# Fitting a nanobody to N(4)-acetylcytidine amidohydrolase

How can a binder cover hydrophobic side chains while also satisfying the charged groups that lie among them? This site on N(4)-acetylcytidine amidohydrolase from Pasteurella multocida mixes phenylalanines and aliphatic residues with lysine, arginine and glutamate, whose charges are costly to shield from water without a partner.

Target sequence: MDSNKITFFTRFEQDILAGRKTITIRDKSESSFQPNQILAVYTNETDRFFANIKVLSVTPIHFEALSEAHAQQENMTLPELRQVIKEIYPQEDCFWVIAFELVD

Starting nanobody: DVQLVESGGGLVQAGGSLRLSCAASGFTFSILYMYWGRQAPGKGREWVSGISPLGGNTAYAKSVKGRFTISRDNAKNTLYLQMNNLKPEDTALYYCARPKGLDSGPGYWGQGTQVTVSS

Here is the predicted structure of the unmutated complex.
Amino acid sequence: MDSNKITFFTRFEQDILAGRKTITIRDKSESSFQPNQILAVYTNETDRFFANIKVLSVTPIHFEALSEAHAQQENMTLPELRQVIKEIYPQEDCFWVIAFELVD
Amino acid sequence: DVQLVESGGGLVQAGGSLRLSCAASGFTFSILYMYWGRQAPGKGREWVSGISPLGGNTAYAKSVKGRFTISRDNAKNTLYLQMNNLKPEDTALYYCARPKGLDSGPGYWGQGTQVTVSS
Repeated sequence: MDSNKITFFTRFEQDILAGRKTITIRDKSESSFQPNQILAVYTNETDRFFANIKVLSVTPIHFEALSEAHAQQENMTLPELRQVIKEIYPQEDCFWVIAFELVD
Repeated sequence: DVQLVESGGGLVQAGGSLRLSCAASGFTFSILYMYWGRQAPGKGREWVSGISPLGGNTAYAKSVKGRFTISRDNAKNTLYLQMNNLKPEDTALYYCARPKGLDSGPGYWGQGTQVTVSS
């Protein structure tokens, strides 16, 4: 995890470029980004740069506070989001919502 | 807990075929996107293919499209990669992967199964 780099699944690239995806939900290991920080965005699978984003906010959220809006950002229903989070992060109750916008 | 065990690799001559399997356990396989990747000696990891939870959407790296087919059997918690018309450049350690994050990409990988394609 480099200080100015962030990765996404390739399947989210078009959503990010279109402005449909404007948040990401990460664990503690990616919670130290700062507002106004510029991140270089890469596909995780192929390590290919595709965008720069500006961090707007980094906000902690408890599992119980996840909402329909969060689920939409992950292309899921809220029940699906909750189920997938429990599979991926079985020991975690707190997450960080990183809001961002494309730059340039 | 989370385990991904690949099998089906081996030595094969160019033009041949192999079918890889990945047995998954310790998580709910049927709700996650699943991936195949590979790593040739001295090279970084290369994404090979991915498949949606129900199998309705598949994707392939340009280098393997038309030759490889990803599939899954959710009743058996097993991911497959059918590899046809193999070429020496397909020689690599092949591994399956599940997501580590919601949108950040594959994170948990198996130990891999070696595929060696000779001329």

All structures and effects on binding here are computed, not measured, and reflect how a structure prediction model rates each interface.

Residues are numbered sequentially along each chain, without an antibody numbering scheme. Mutations are always in the nanobody. Each trial is built on the best design so far and compared with it, and mutations carry forward only where stated.

## CDR3 and the neighboring CDR1 surface

What does Phe27→Lys + Tyr35→Ile + Ser104→Met do to the starting design?

Prediction: It scores far below the start. Beforehand, Tyr35 rests against target Phe9, the Ser104 backbone hydrogen-bonds to target Thr7 and Asn44, and Phe27 grazes target Glu87. The variant cannot be placed reliably on the target. Lost aromatic packing or crowding by methionine could contribute, but the mutations cannot be separated.

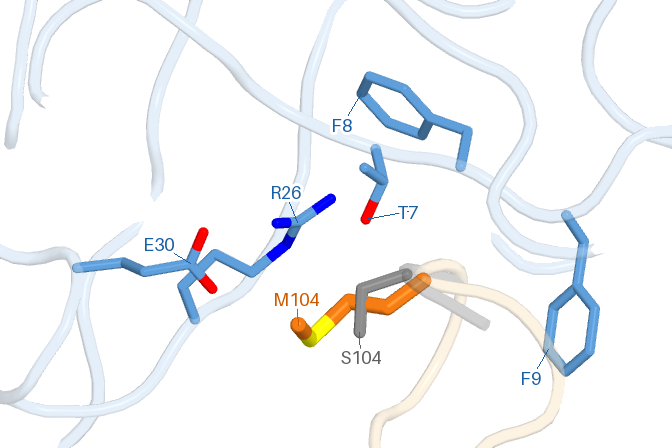
Ser104→Met is shown near target Thr7, Phe8, Phe9, Arg26 and Glu30, with the old side chain gray, the new one orange and target residues blue. Dashes in these pictures mark polar contacts in a single prediction; the discussion ignores those that don't recur across predictions.

How does Leu32→Val + Pro106→Val fare?

Prediction: The calculation disfavors the pair. Originally, Leu32 in CDR1 touches target Val84, and Pro106 in CDR3 lies against target Phe9, Asn44 and Glu45. No dependable binding geometry emerges afterward. Valine may be too short at the first position or may loosen the loop at the second.

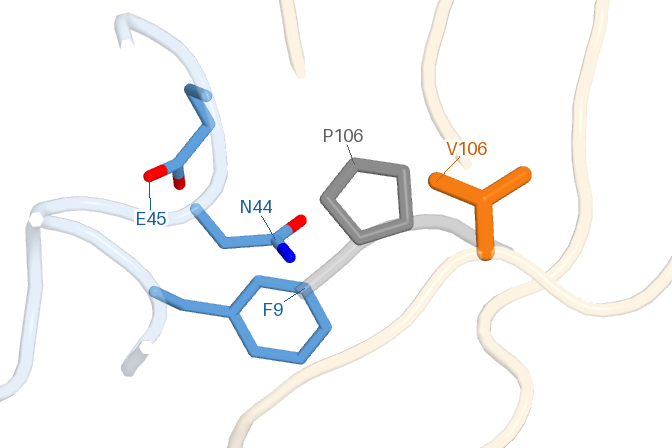
Pro106→Val is shown beside target Phe9, Asn44 and Glu45.

What is the effect of a larger ring, Tyr33→Trp?

Prediction: It is tolerated, scoring about level with the start. Either ring leans on target Arg11. Elsewhere, binder Tyr35 gains contact with target Glu45, while binder Ile31 and Leu32 lose target Val84, so small gains and losses may cancel.

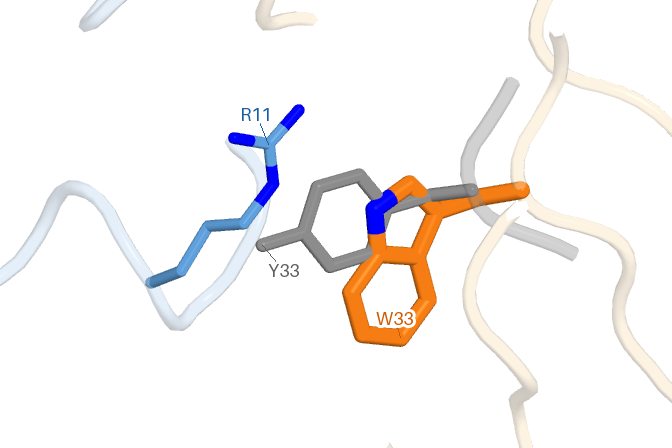
Tyr33→Trp is shown with target Arg11.

## The tip of CDR3

What happens when Asp103→Glu lengthens the acidic side chain?

Prediction: The variant scores slightly above the start and becomes the best design so far. Both acids form a salt bridge with target Lys21, hydrogen-bond to target Thr24 and pair backbone to backbone with target Phe9. Glutamate gives up a salt bridge to target Arg26 but adds hydrogen bonds to the target's Ile25 backbone and, through its own backbone, to target Asn44. Its longer reach may account for the small net gain.

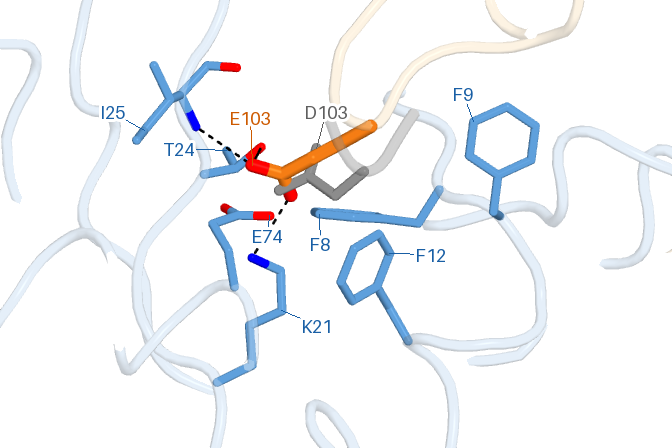
Asp103→Glu is shown among target Phe9, Lys21, Thr24, Ile25 and Glu74.

Where does Arg98→His + Lys100→Met + Glu103→His rank?

Prediction: It falls far below the best design so far. Before mutation, Arg98 and Lys100 only skim the target around its Ile88, whereas Glu103 is extensively bonded. Removing the acidic partner of target Lys21 is thus a plausible cause, though the change is not isolated and the new arrangement is uncertain.

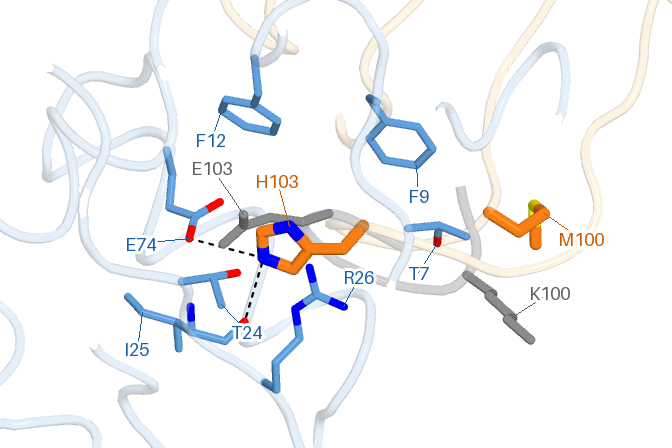
Glu103→His + Lys100→Met is shown with target Phe9, Phe12, Thr24, Arg26 and Glu74.

How does the interface respond to Leu102→Ala?

Prediction: This single mutation is severely damaging in the calculation. Leucine nestles among target Ile25, Glu74, Leu81 and Ile85, and with alanine the model finds no convincing complex. A methyl group probably cannot fill this largely hydrophobic pocket.

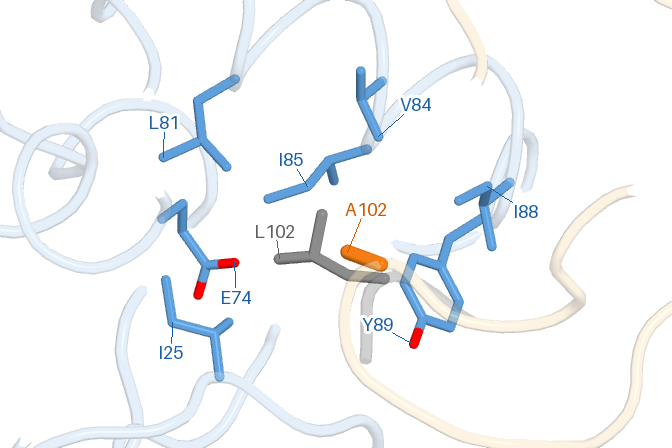
Leu102→Ala is shown among target Ile25, Glu74, Leu81, Ile85 and Tyr89.

What comes of Tyr33→Met + Gly105→Val?

Prediction: The pair is tolerated, with no clear change. Methionine takes over tyrosine's contact with target Arg11, and valine, like glycine, only brushes target Phe9 and Asn44. Binder Arg98 gains a salt bridge to target Glu87 while binder Leu102 loses target Ile25, among other shifts that may offset one another.

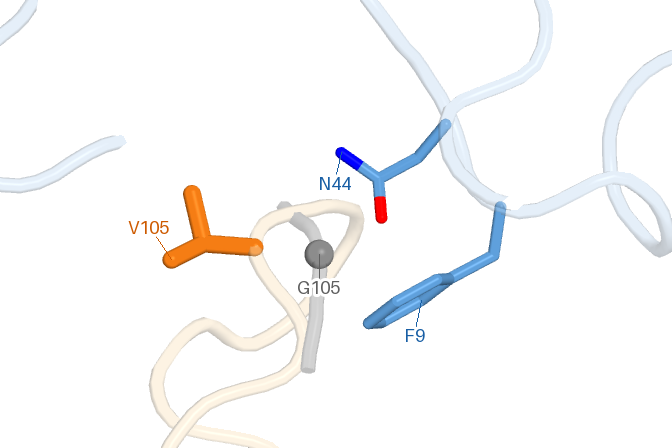
Gly105→Val is shown near target Phe9 and Asn44.

How does Leu54→Arg + Pro99→Gln + Glu103→Asp compare?

Prediction: It is strongly favored, and all three mutations carry forward. Gln99 keeps proline's contact with target Phe9 and also reaches target Ile88. Asp103 retains the salt bridge to target Lys21, and neighboring binder Ser104 gains hydrogen bonds to target Thr7. Position 54 in CDR2 has no lasting contact either way. Since aspartate alone scores slightly below glutamate in the earlier comparison, the gain probably comes from the other mutations or from the combination.

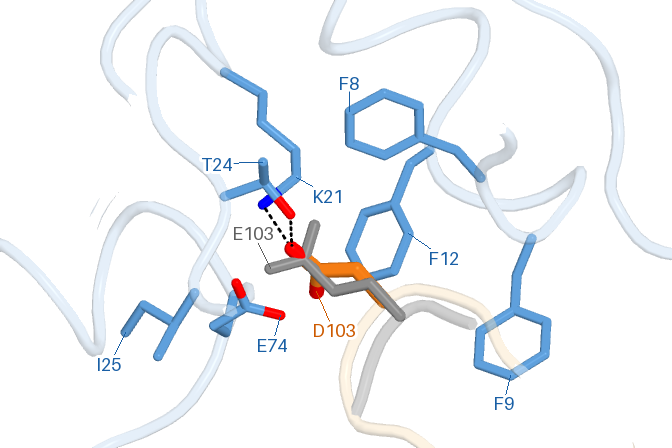
Glu103→Asp is shown among target Phe8, Phe9, Phe12, Lys21 and Thr24.

## Around the target's Phe9 and Arg11

What does Tyr33→Trp + Gln99→Glu + Ser104→Asp do near the target's arginines?

Prediction: The combination scores below the best design so far. Trp33 maintains contact with target Arg11, Glu99 adds a salt bridge to that arginine, and Asp104 adds one to target Arg26. However, Asp104 also sits near the like charge of target Glu30 and loses serine's hydrogen bond to the target's Thr7 backbone. Repulsion and the cost of stripping water from two acids may outweigh the new pairings.

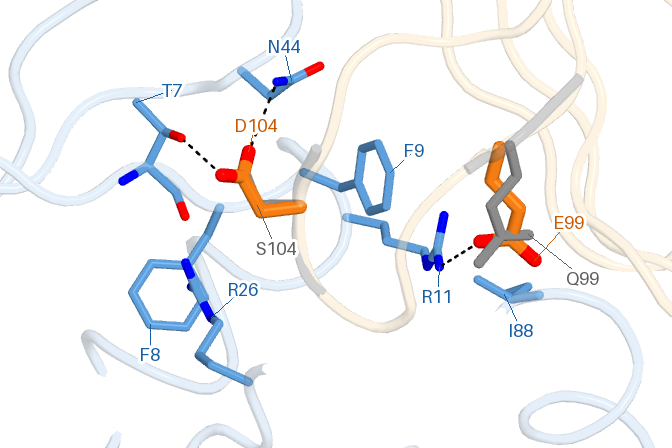
Ser104→Asp + Gln99→Glu is shown with target Thr7, Phe9, Arg11, Arg26 and Ile88.

What about Tyr33→Trp alone in this background?

Prediction: The design scores about the same. Tryptophan again lies against target Arg11, while binder Trp47 loses contact with target Thr46. This suggests that the preceding decline involves one or both acids.

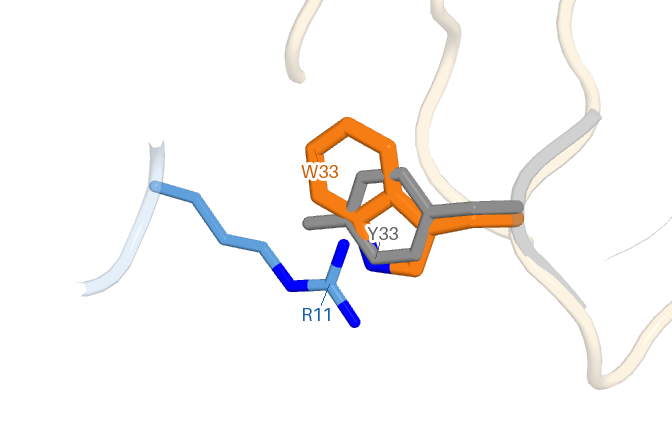
Tyr33→Trp is shown beside target Arg11.

How does Thr28→Asn + Gly101→Leu + Gly105→Ile fare?

Prediction: The calculation strongly disfavors it. Thr28 hydrogen-bonds to target Glu87 through both side chain and backbone, and both glycines lightly touch target Phe9. The mutant complex is too uncertain to interpret. Bulky replacements may distort CDR3, or asparagine may disturb the CDR1 hydrogen bonds.

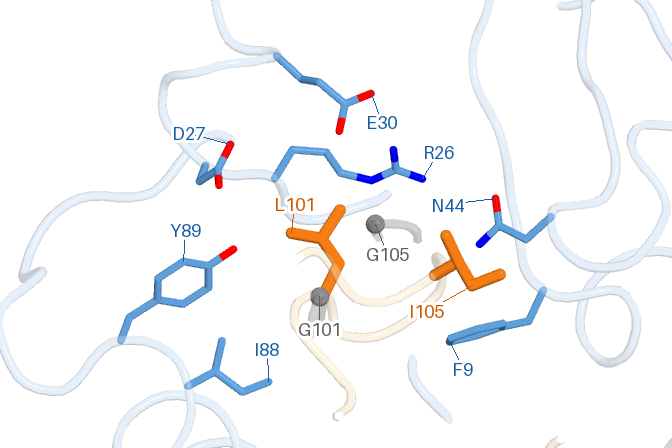
Gly101→Leu + Gly105→Ile is shown near target Phe9, Arg26, Asn44, Ile88 and Tyr89.

What follows from Gly56→Asn + Pro106→Ile?

Prediction: The pair scores far above the best design so far and replaces it. In this background Pro106 has no persistent target contact, whereas Ile106 presses against target Phe9. Position 56 makes no steady contact before or after. Added hydrophobic cover for the target's ring is a reasonable explanation, although an indirect contribution from Asn56 cannot be excluded.

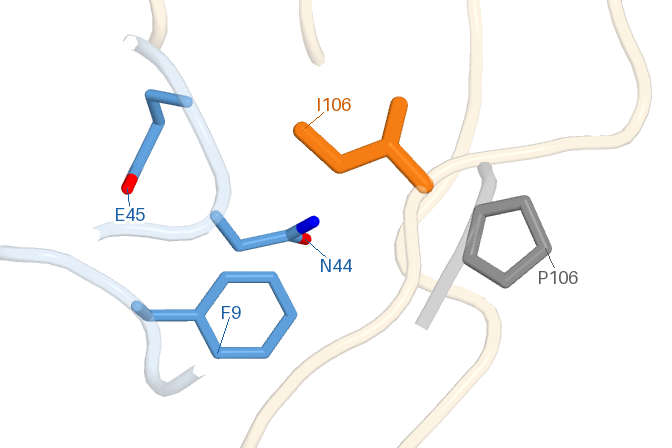
Pro106→Ile is shown beside target Phe9, Asn44 and Glu45.

## The target's helix and the flanks of CDR3

What is the effect of Ile31→His?

Prediction: Histidine is disfavored. Both side chains lie against Gln83 and Glu87 on the target helix, and histidine adds a hydrogen bond to the glutamine. The contacts do not explain the decline, though an exposed hydrogen bond often adds little because water competes for it.

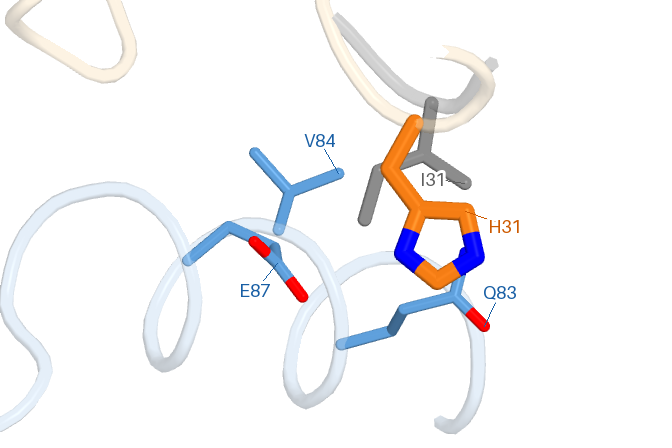
Ile31→His is shown with target Gln83, Val84 and Glu87.

Where does Gln99→Pro + Gly101→Ser rank?

Prediction: It scores slightly below the best design so far. Here proline touches target Phe9 and Ile88 just as glutamine does, and Ser101 gains a hydrogen bond to target Tyr89. The backbone of binder Gly105 loses its bond to target Asn44, so a subtle change in loop shape may be responsible.

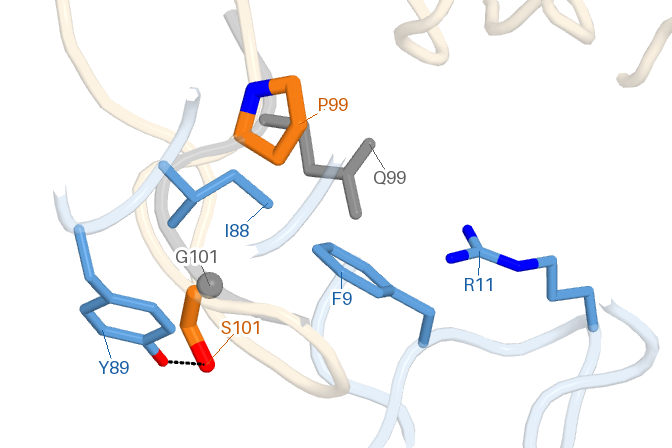
Gln99→Pro + Gly101→Ser is shown near target Phe9, Arg11, Ile88 and Tyr89.

How does the interface respond to Arg98→Lys + Ile106→His?

Prediction: The pair is computed to be highly damaging. His106 loses isoleucine's packing against target Phe9 and merely grazes target Asn44. Lys98 loses arginine's faint contact with target Glu87 and Ile88. Uncovering the target's phenylalanine seems the likelier cause, but neither mutation is tested alone.

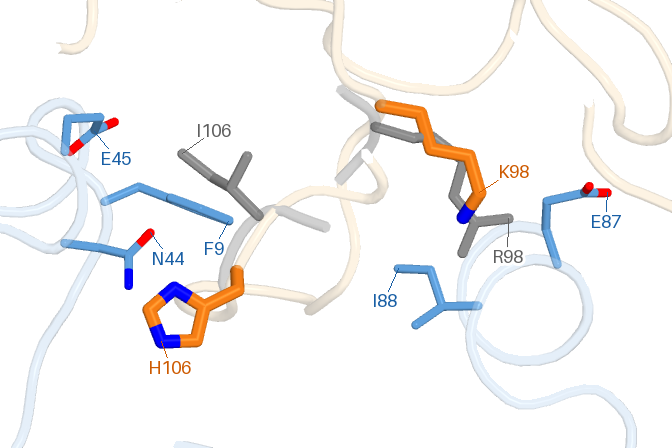
Ile106→His + Arg98→Lys is shown with target Phe9, Asn44, Glu87 and Ile88.

What happens when Tyr33→Asp places an acid beside target Arg11?

Prediction: The mutation is slightly disfavored. In this background tyrosine both packs against target Arg11 and hydrogen-bonds to it, and aspartate trades these contacts for a salt bridge. Together with the tolerance of tryptophan and methionine, this suggests that broad contact with the arginine serves a little better than charge pairing alone.

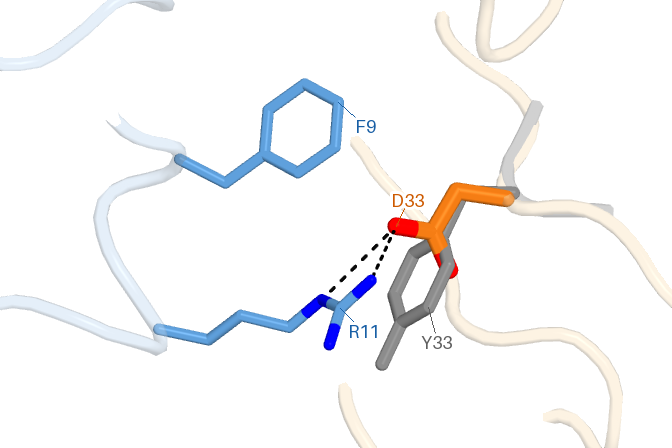
Tyr33→Asp is shown near target Phe9 and Arg11.

## The interface as a whole

The best design overall carries Leu54→Arg + Gly56→Asn + Pro99→Gln + Pro106→Ile, with position 103 back at aspartate. It scores far above the start, and its interface is predicted with confidence.

Final nanobody: DVQLVESGGGLVQAGGSLRLSCAASGFTFSILYMYWGRQAPGKGREWVSGISPRGNNTAYAKSVKGRFTISRDNAKNTLYLQMNNLKPEDTALYYCARQKGLDSGIGYWGQGTQVTVSS

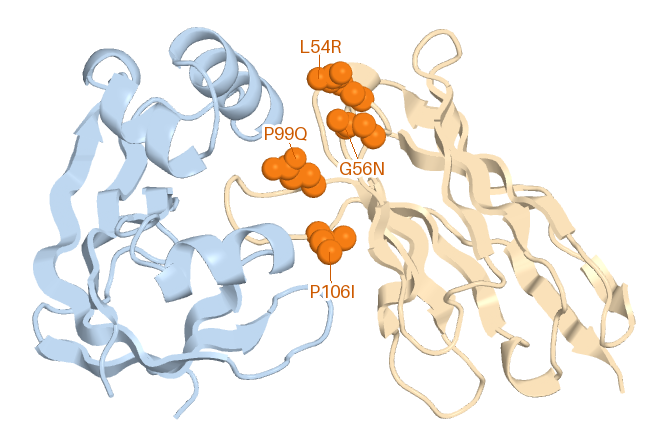
The final complex is shown with the target pale blue, the binder pale orange and side chains that differ from the start as orange spheres.

The predictions favor an interface carried by CDR3. At its tip, they call for a sizable hydrophobic residue, Leu102, among target Ile25, Leu81 and Ile85, and for an acid at 103, either aspartate or glutamate, paired with target Lys21. The highest-scoring design surrounds target Phe9 with binder Tyr35, Gln99 and Ile106, and keeps small residues at 101, 104 and 105, although these preferences rest on combined mutations. In CDR1, Thr28 hydrogen-bonds to target Glu87, isoleucine is preferred to histidine at 31, and position 33 accepts several large side chains against target Arg11.

The calculations argue against shrinking binder Leu102, and against combinations that remove the acid at 103, put bulky residues at both 101 and 105, or place histidine at 106. They also counsel against choosing a mutation just for an extra salt bridge or hydrogen bond, particularly when it sacrifices packing or brings like charges together.